The target was a putative secreted protein from Pirellulaceae, possibly a single domain of it: MKRRMKFSLATLLAAVAVSAAWFSHIHNSAANQRDATVWLDSIHTGLWRYDSDPQHAGFADPATRDSRGTVEPLFGPDYVHDIEEVLAYDPALGNLNQIAKLRKLTTLNIGSDTQLDLSALPKLSHLKQLTIHAQGINTLEPLHHMAALDSVLIIDTPVDPNELAALKNARPELQIQVTP

The starting design was a 69-residue minibinder: MSKRRRKILEKIKELKELLKRVLAKMLNALDELPTDDPEIKKEVRNAIDKVAPEIYKAFKKLDKIAKEA

A model of the two together, with the target as the first chain:
Amino acid sequence: MKRRMKFSLATLLAAVAVSAAWFSHIHNSAANQRDATVWLDSIHTGLWRYDSDPQHAGFADPATRDSRGTVEPLFGPDYVHDIEEVLAYDPALGNLNQIAKLRKLTTLNIGSDTQLDLSALPKLSHLKQLTIHAQGINTLEPLHHMAALDSVLIIDTPVDPNELAALKNARPELQIQVTP
Amino acid sequence: MSKRRRKILEKIKELKELLKRVLAKMLNALDELPTDDPEIKKEVRNAIDKVAPEIYKAFKKLDKIAKEA
């Protein structure tokens, strides 16, 4: 008895649609990461590191980054690797909307000369370590529900003692260090 | 703009670029630690992160000097 495998038009269209949706998701993730790195290149100092792939390990040297410190973009690193660490400094840095596009960030160091708005930080659901050096911080409330966050270092940044106390009460397990 | 002022601004730009490279090299050195202990890596990263604000202060001083040149 001979069996023929049949592909209906509906089955083929469903497979194409699922494949297109999967590729669109990967492409959108890579596009968000590329957008964030273009922005990091535009500020005073933007440094990033991909996950533990040895080919893309380490922070790019700022002096040579425009000369292609990253691999050619044929399925470039943004399609297969996530940026896990960022150091960002700019005197005018006031919000973190571009950094928040890097959804896999585990470590973030931010420096600015502004009152820093942390409202975008909760989008970073994997963030474990945060370091801030700024003119001030609008509120620490965004940190209250960041479950992965286990360490905050605040350096030479005025913080409302009531905001600090509220954070300690909301997150008693969170290691908070405030230094001059 | 005088030649002296231009030369001062070029040197300030070179110093700022050197400081950015120092930050990058320090953070890359963290990946070269011969340990998998996450607490040791965290302590070394915290020490490195405390240096970053001093470099930011240097950027601010260099920018002030450039404005006054």

The site comprised a row of target strands, bearing residues such as L47, R49, L87, Y89, H133 and I155, and the adjoining loops. All structures and binding outcomes below were computed, and none was measured. Each design was made from, and compared with, the best so far (the reference). Mutations always refer to the binder.

## Design 1: K42V, K50R, Y56L

All three mutations lay in helix 2. The starting design could not be placed reliably on the target, so the original residues had no assignable contacts. According to the prediction, the variant bound worse than the reference. Its placement was also uncertain, leaving the loss unexplained.

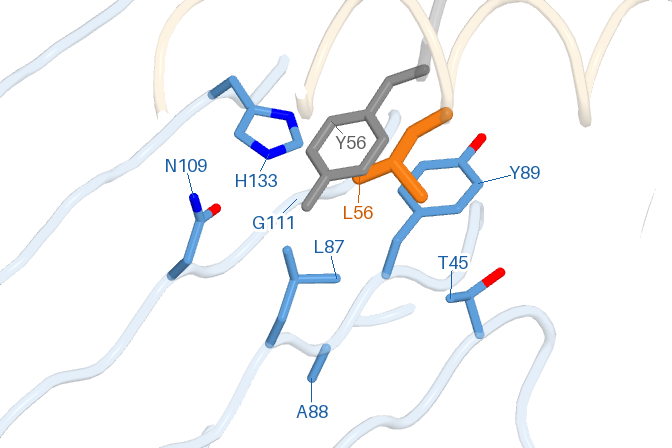
Y56L near target L87, Y89 and H133, with the old side chain in gray, the new one in orange and target residues in blue. Each close-up shows one of several predicted models, with close polar atoms joined by dashes; the text counts only contacts that most of the models share.

## Design 2: Y56D

The same tyrosine, still without known partners, was changed alone to aspartate. Predicted affinity was reduced, and the binding mode stayed unresolved. Both leucine and aspartate removed an aromatic ring here, though no contacts could show whether that was the cause.

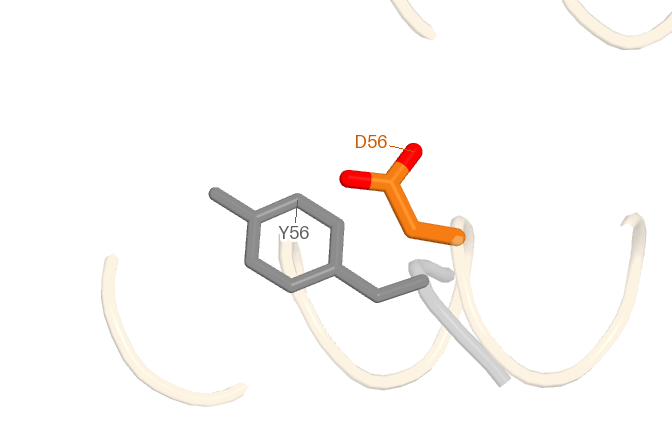
Y56D, with the old binder overlaid on the new pose and no target residue close enough to draw.

## Design 3: P53V

P53 interrupted helix 2 and likewise had no assignable contacts. P53V produced tighter predicted binding and became the reference. The binder now had a defined position, with its V53 against target Y89, H133 and I155. Valine probably helped both by restoring a helical backbone hydrogen bond, which proline cannot donate, and by covering this largely nonpolar patch.

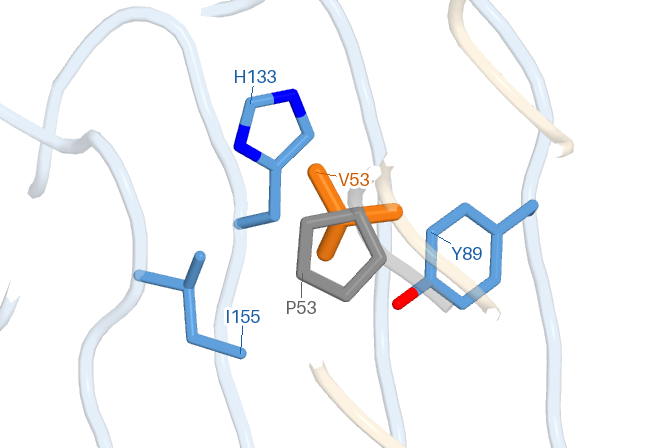
P53V with target Y89, H133 and I155.

## Design 4: K50M

Binder K50, in helix 2, lay against target I155 and T179. The K50M variant was predicted to bind about as well as the reference and was not kept. Methionine touched only I155, suggesting that a long aliphatic chain sufficed here without the charge.

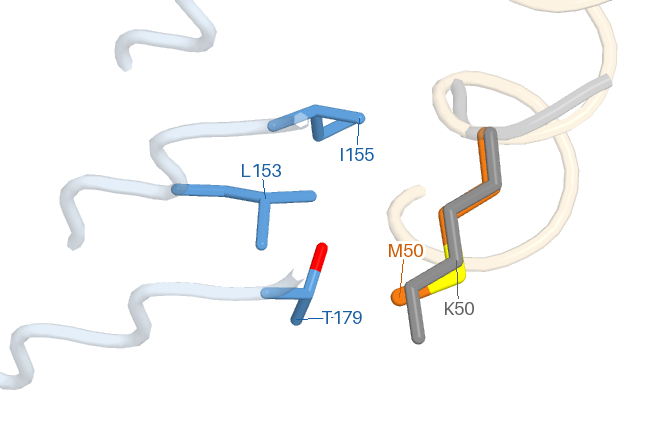
K50M with target L153, I155 and T179.

## Design 5: N28D, K42Q, K67E

Binder N28, in helix 1, rested on target G58 and F59 and hydrogen-bonded to the F59 backbone. In helix 2, binder K42 hydrogen-bonded to target Q175, while K67 had no persistent partner. Predicted affinity improved, and all three mutations were carried forward.

Binder D28 added a hydrogen bond to the target A60 backbone, and Q42 switched to target S151. Binder A24 gained contact with target F59 and A60, and binder L27 with target L87, while binder R21 left target D61. A carboxylate suits the backbone NH groups of a loop, but no mutation was tested separately.

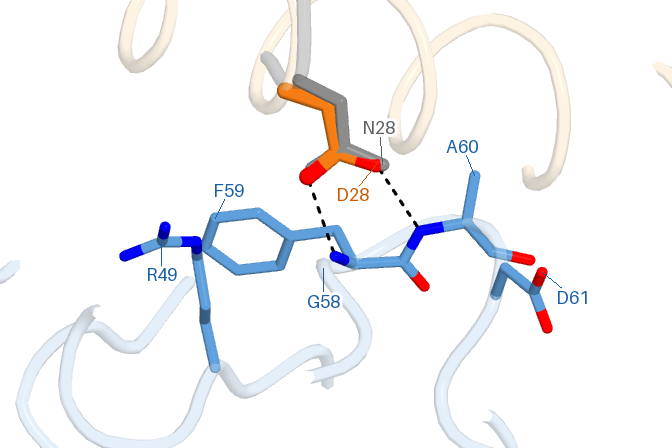
N28D with target R49 and the G58–D61 loop.

## Design 6: R45L, V53S, Y56R

Along helix 2, binder R45 contacted target Q129, and V53 covered target H133 and I155. Binder Y56 lay among target Y89, P91, G111, S112 and H133 and hydrogen-bonded to D113. Together the mutations produced much looser predicted binding, and the binder could no longer be docked with confidence. Losing valine and aromatic packing was a plausible cause, although the three effects could not be separated.

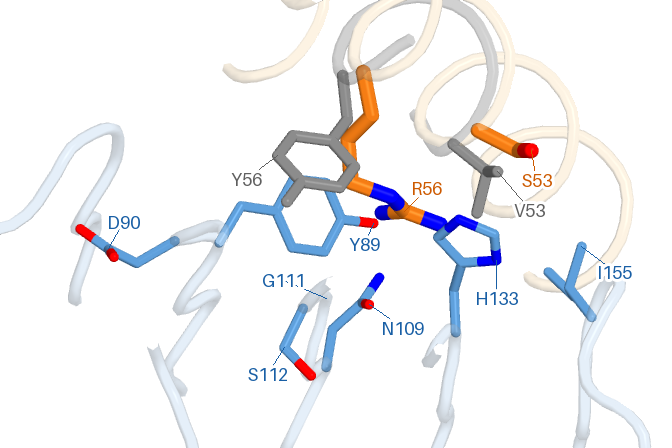
Y56R and V53S, overlaid on the earlier pose, with target residues including Y89, H133 and I155.

## Design 7: R45Y

Binder R45, beside target Q129, was changed alone to tyrosine. According to the prediction, the variant bound far worse than the reference, and its placement became unreliable. The modest Q129 contact hardly explained so large a loss, though arginine's charge or flexibility may have mattered.

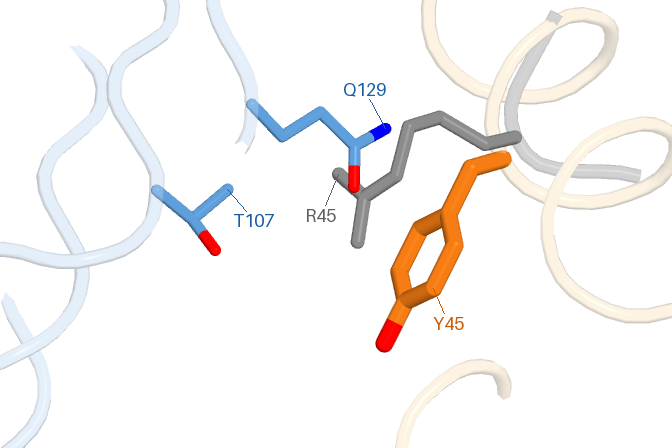
R45Y with target T107 and Q129.

## Design 8: A52L

Binder A52, in helix 2, sat against target Y89. Predicted affinity after A52L was sharply reduced. Leucine contacted target L87 instead, and binder R45 replaced D49 in hydrogen-bonding to target N109. Binder Y56 lost both target S112 and its hydrogen bond to D113. The larger side chain probably nudged the helix out of its close fit.

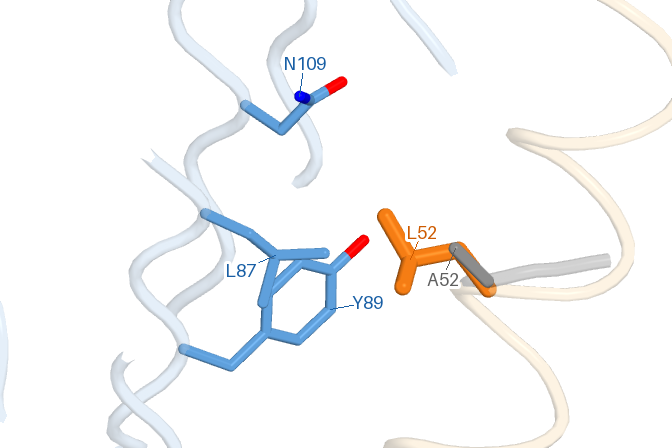
A52L with target L87, Y89 and N109.

## Design 9: D31E

Binder D31, in helix 1, formed a salt bridge with target R49 near the like-charged target E85. D31E produced roughly equivalent predicted binding and was not kept. Glutamate preserved the bridge and came to touch E85, so its extra reach apparently did nothing to relieve the repulsion.

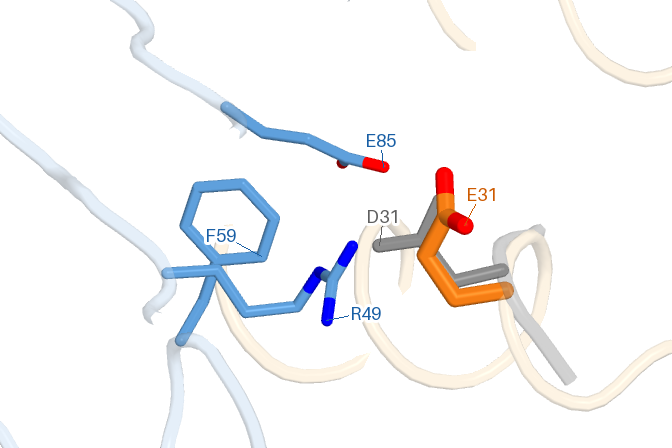
D31E with target R49, F59 and E85.

## Design 10: K20N

Binder K20, in helix 1, leaned on target T45 and hydrogen-bonded to the target H44 backbone. The K20N variant was predicted to bind better and became the reference. Asparagine retained both interactions and added a hydrogen bond to T45, perhaps because its short amide fitted this polar spot.

Nearby packing also shifted. Binder A24, V53 and Y56 gained target L47, Y89 and D90, respectively. Binder L27 left target L87, binder D31 lost packing against target R49, and binder Q42 lost its bond to target S151.

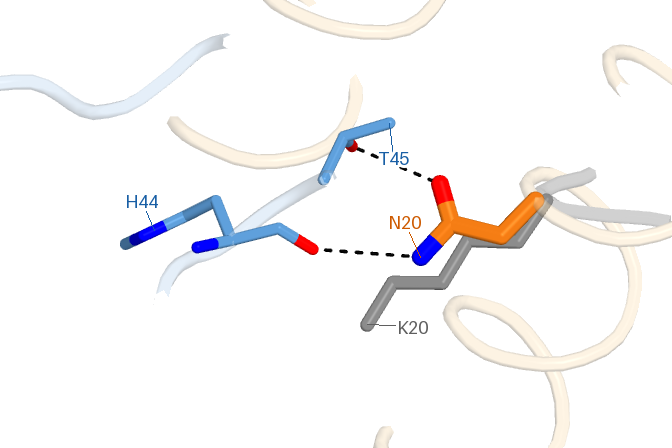
K20N with target H44 and T45.

## Design 11: D28I, A52L, F59N

Binder D28 held the backbone of target F59 and A60. In helix 2, binder A52 grazed target L87, Y89 and N109, and binder F59 contacted target H44. Predicted affinity was greatly reduced, and no dependable pose remained. Isoleucine could not supply the aspartate's hydrogen bonds, but A52L had already been costly alone and might have accounted for much of the loss.

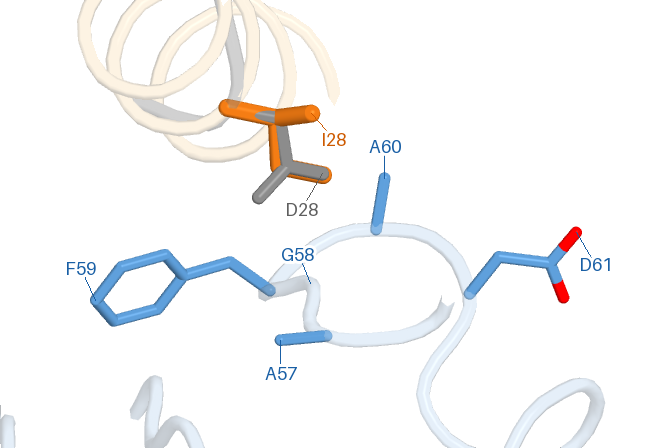
D28I, overlaid on the earlier pose, with the target A57–D61 loop.

## Design 12: E17A

Binder E17, in helix 1, had no lasting contact with the target. E17A left predicted binding essentially unchanged and was not kept. Alanine also made no steady contact, as expected for a position outside the interface.

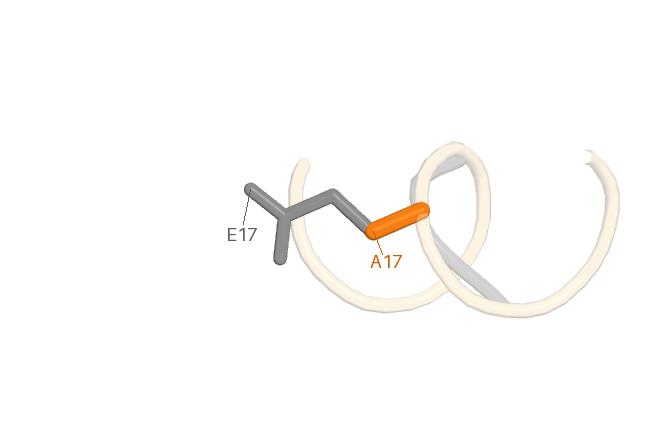
E17A, with no target residue close enough to draw.

## Design 13: F59G

Binder F59, resting on target H44, was changed alone to glycine. According to the prediction, the variant bound better, and it became the reference. Glycine only brushed H44, but binder Y56 now reached that histidine and binder K60 reached target P91. Binder Y56 lost target S112, and binder N20 lost its H44 backbone bond and its packing against target T45. Removing the ring may have let this end of helix 2 settle more favorably.

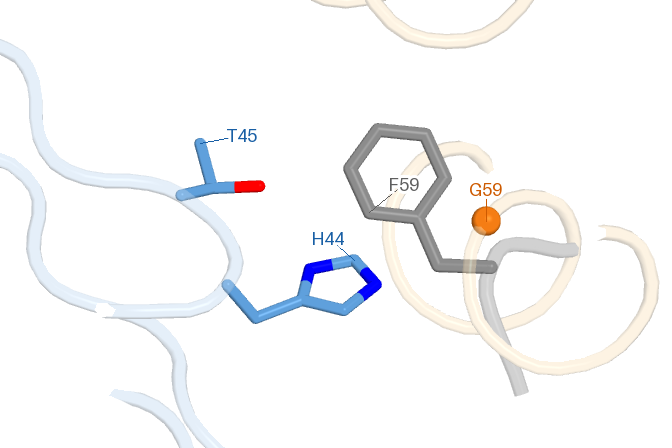
F59G with target H44 and T45.

## Design 14: A24S, L27A, A52N

Binder A24 contacted target F59 and A60, and L27 bridged target F59 and L87. Binder A52 lightly touched target L87, Y89 and N109. Predicted affinity was much reduced.

Binder S24 and A27 merely skimmed target L47 and R49, respectively, while N52 met target Y89. Binder L23 left target L87, and binder D28 gained a salt bridge with target R49 but lost its F59 packing and A60 bond. Weaker nonpolar packing by helix 1, crowding at position 52, or both could have been responsible.

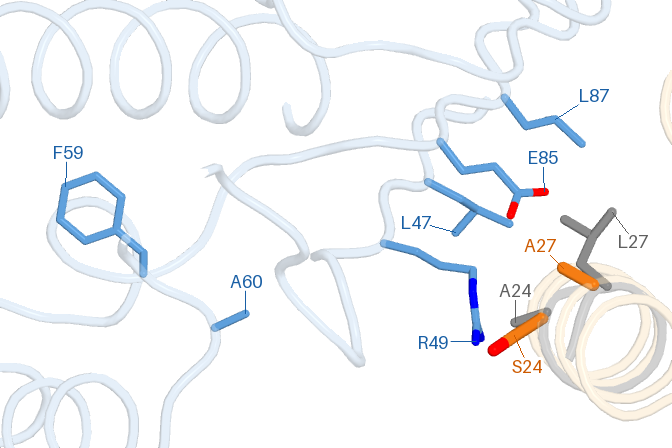
A24S and L27A with target residues including L47, F59, A60 and L87.

## Design 15: K13E

Binder K13, in helix 1, had no regular target partner. K13E produced about the same predicted binding and was not kept. Glutamate found no partner either, suggesting that charge mattered little here.

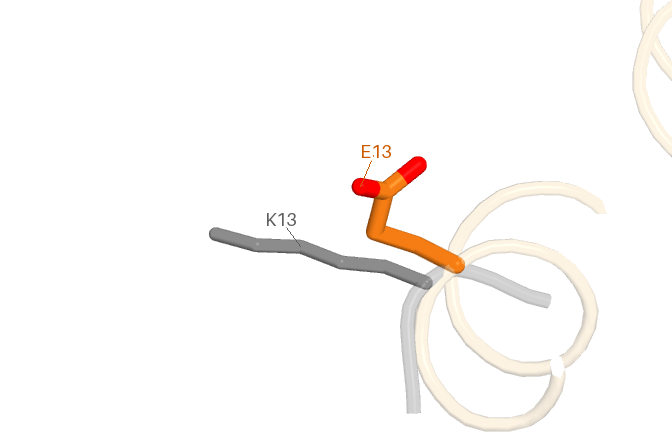
K13E, with no target residue close enough to draw.

## Design 16: N20T

Binder N20 hydrogen-bonded to target T45. The N20T variant was predicted to bind much like the reference and was not kept. Threonine exchanged that bond for contact with target L47, while binder D31 regained packing against target R49 and binder K60 left target P91. Compact size may therefore have mattered more at position 20 than the particular hydrogen bond.

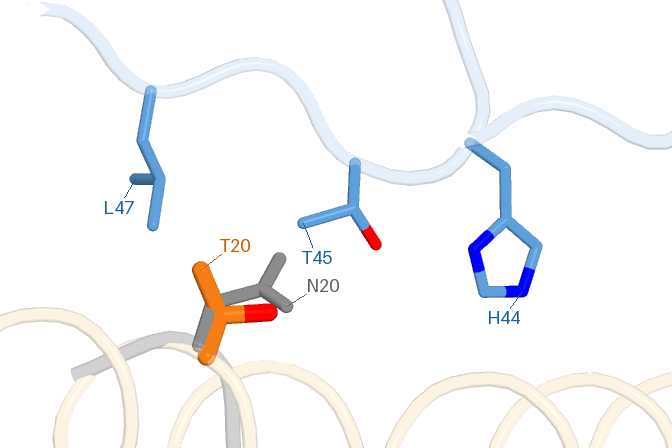
N20T with target H44, T45 and L47.

## Design 17: A24W

Binder A24 sat against target F59 and A60. Predicted affinity after A24W was reduced. Tryptophan spread over target L47, F59, D61, P62 and R65, but binder D28 lost its bond to the target A60 backbone. The bulky ring probably disturbed the fit against this loop, outweighing the added contact.

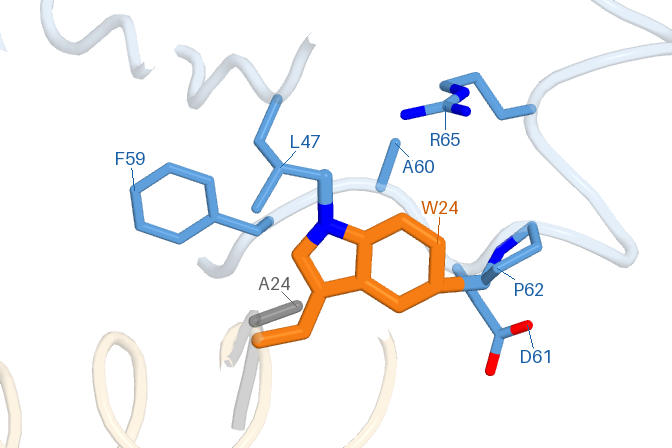
A24W with target L47, F59, A60, D61, P62 and R65.

## Final design

Design 13 was the best overall, carrying K20N, N28D, K42Q, P53V, F59G and K67E. It had a confidently modelled interface and was predicted to bind far better than the starting design.

Its sequence was: MSKRRRKILEKIKELKELLNRVLAKMLDALDELPTDDPEIKQEVRNAIDKVAVEIYKAGKKLDKIAEEA

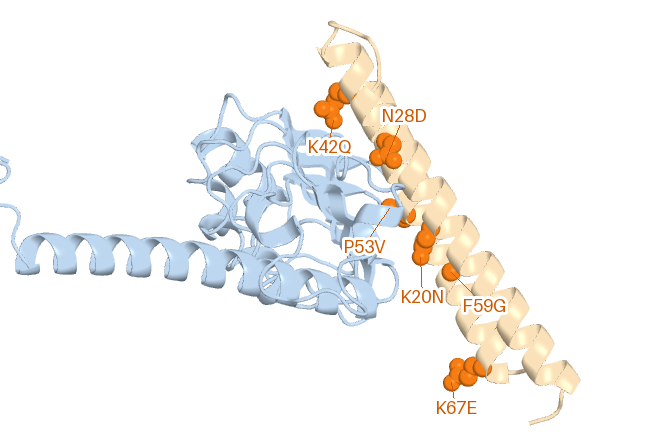
The final complex, with the target in pale blue, the binder in pale orange and side chains that differ from the start as orange spheres.

On binder helix 2, the predictions favored valine at 53 against target Y89, H133 and I155, and tyrosine at 56 beside target Y89 and P91, bonded to D113. They also favored arginine at 45, alanine at 52 and glycine over phenylalanine at 59, while position 50 accepted lysine or methionine. Other polar contacts, not tested by mutation, joined binder N46 to target Q177, D49 to target N109 and T131, K57 to target D156, and K60 to target D113.

On binder helix 1, the favored arrangement placed L23, A24 and L27 over target L47, F59 and L87. It included a compact polar residue at 20, an aspartate at 28 facing the target F59–A60 backbone, and either acidic residue at 31 opposite target R49. Positions 13 and 17 tolerated the changes tried. The predictions argued against proline at 53, tyrosine at 45 and added bulk at 24 or 52, and every design that replaced binder Y56 fared worse.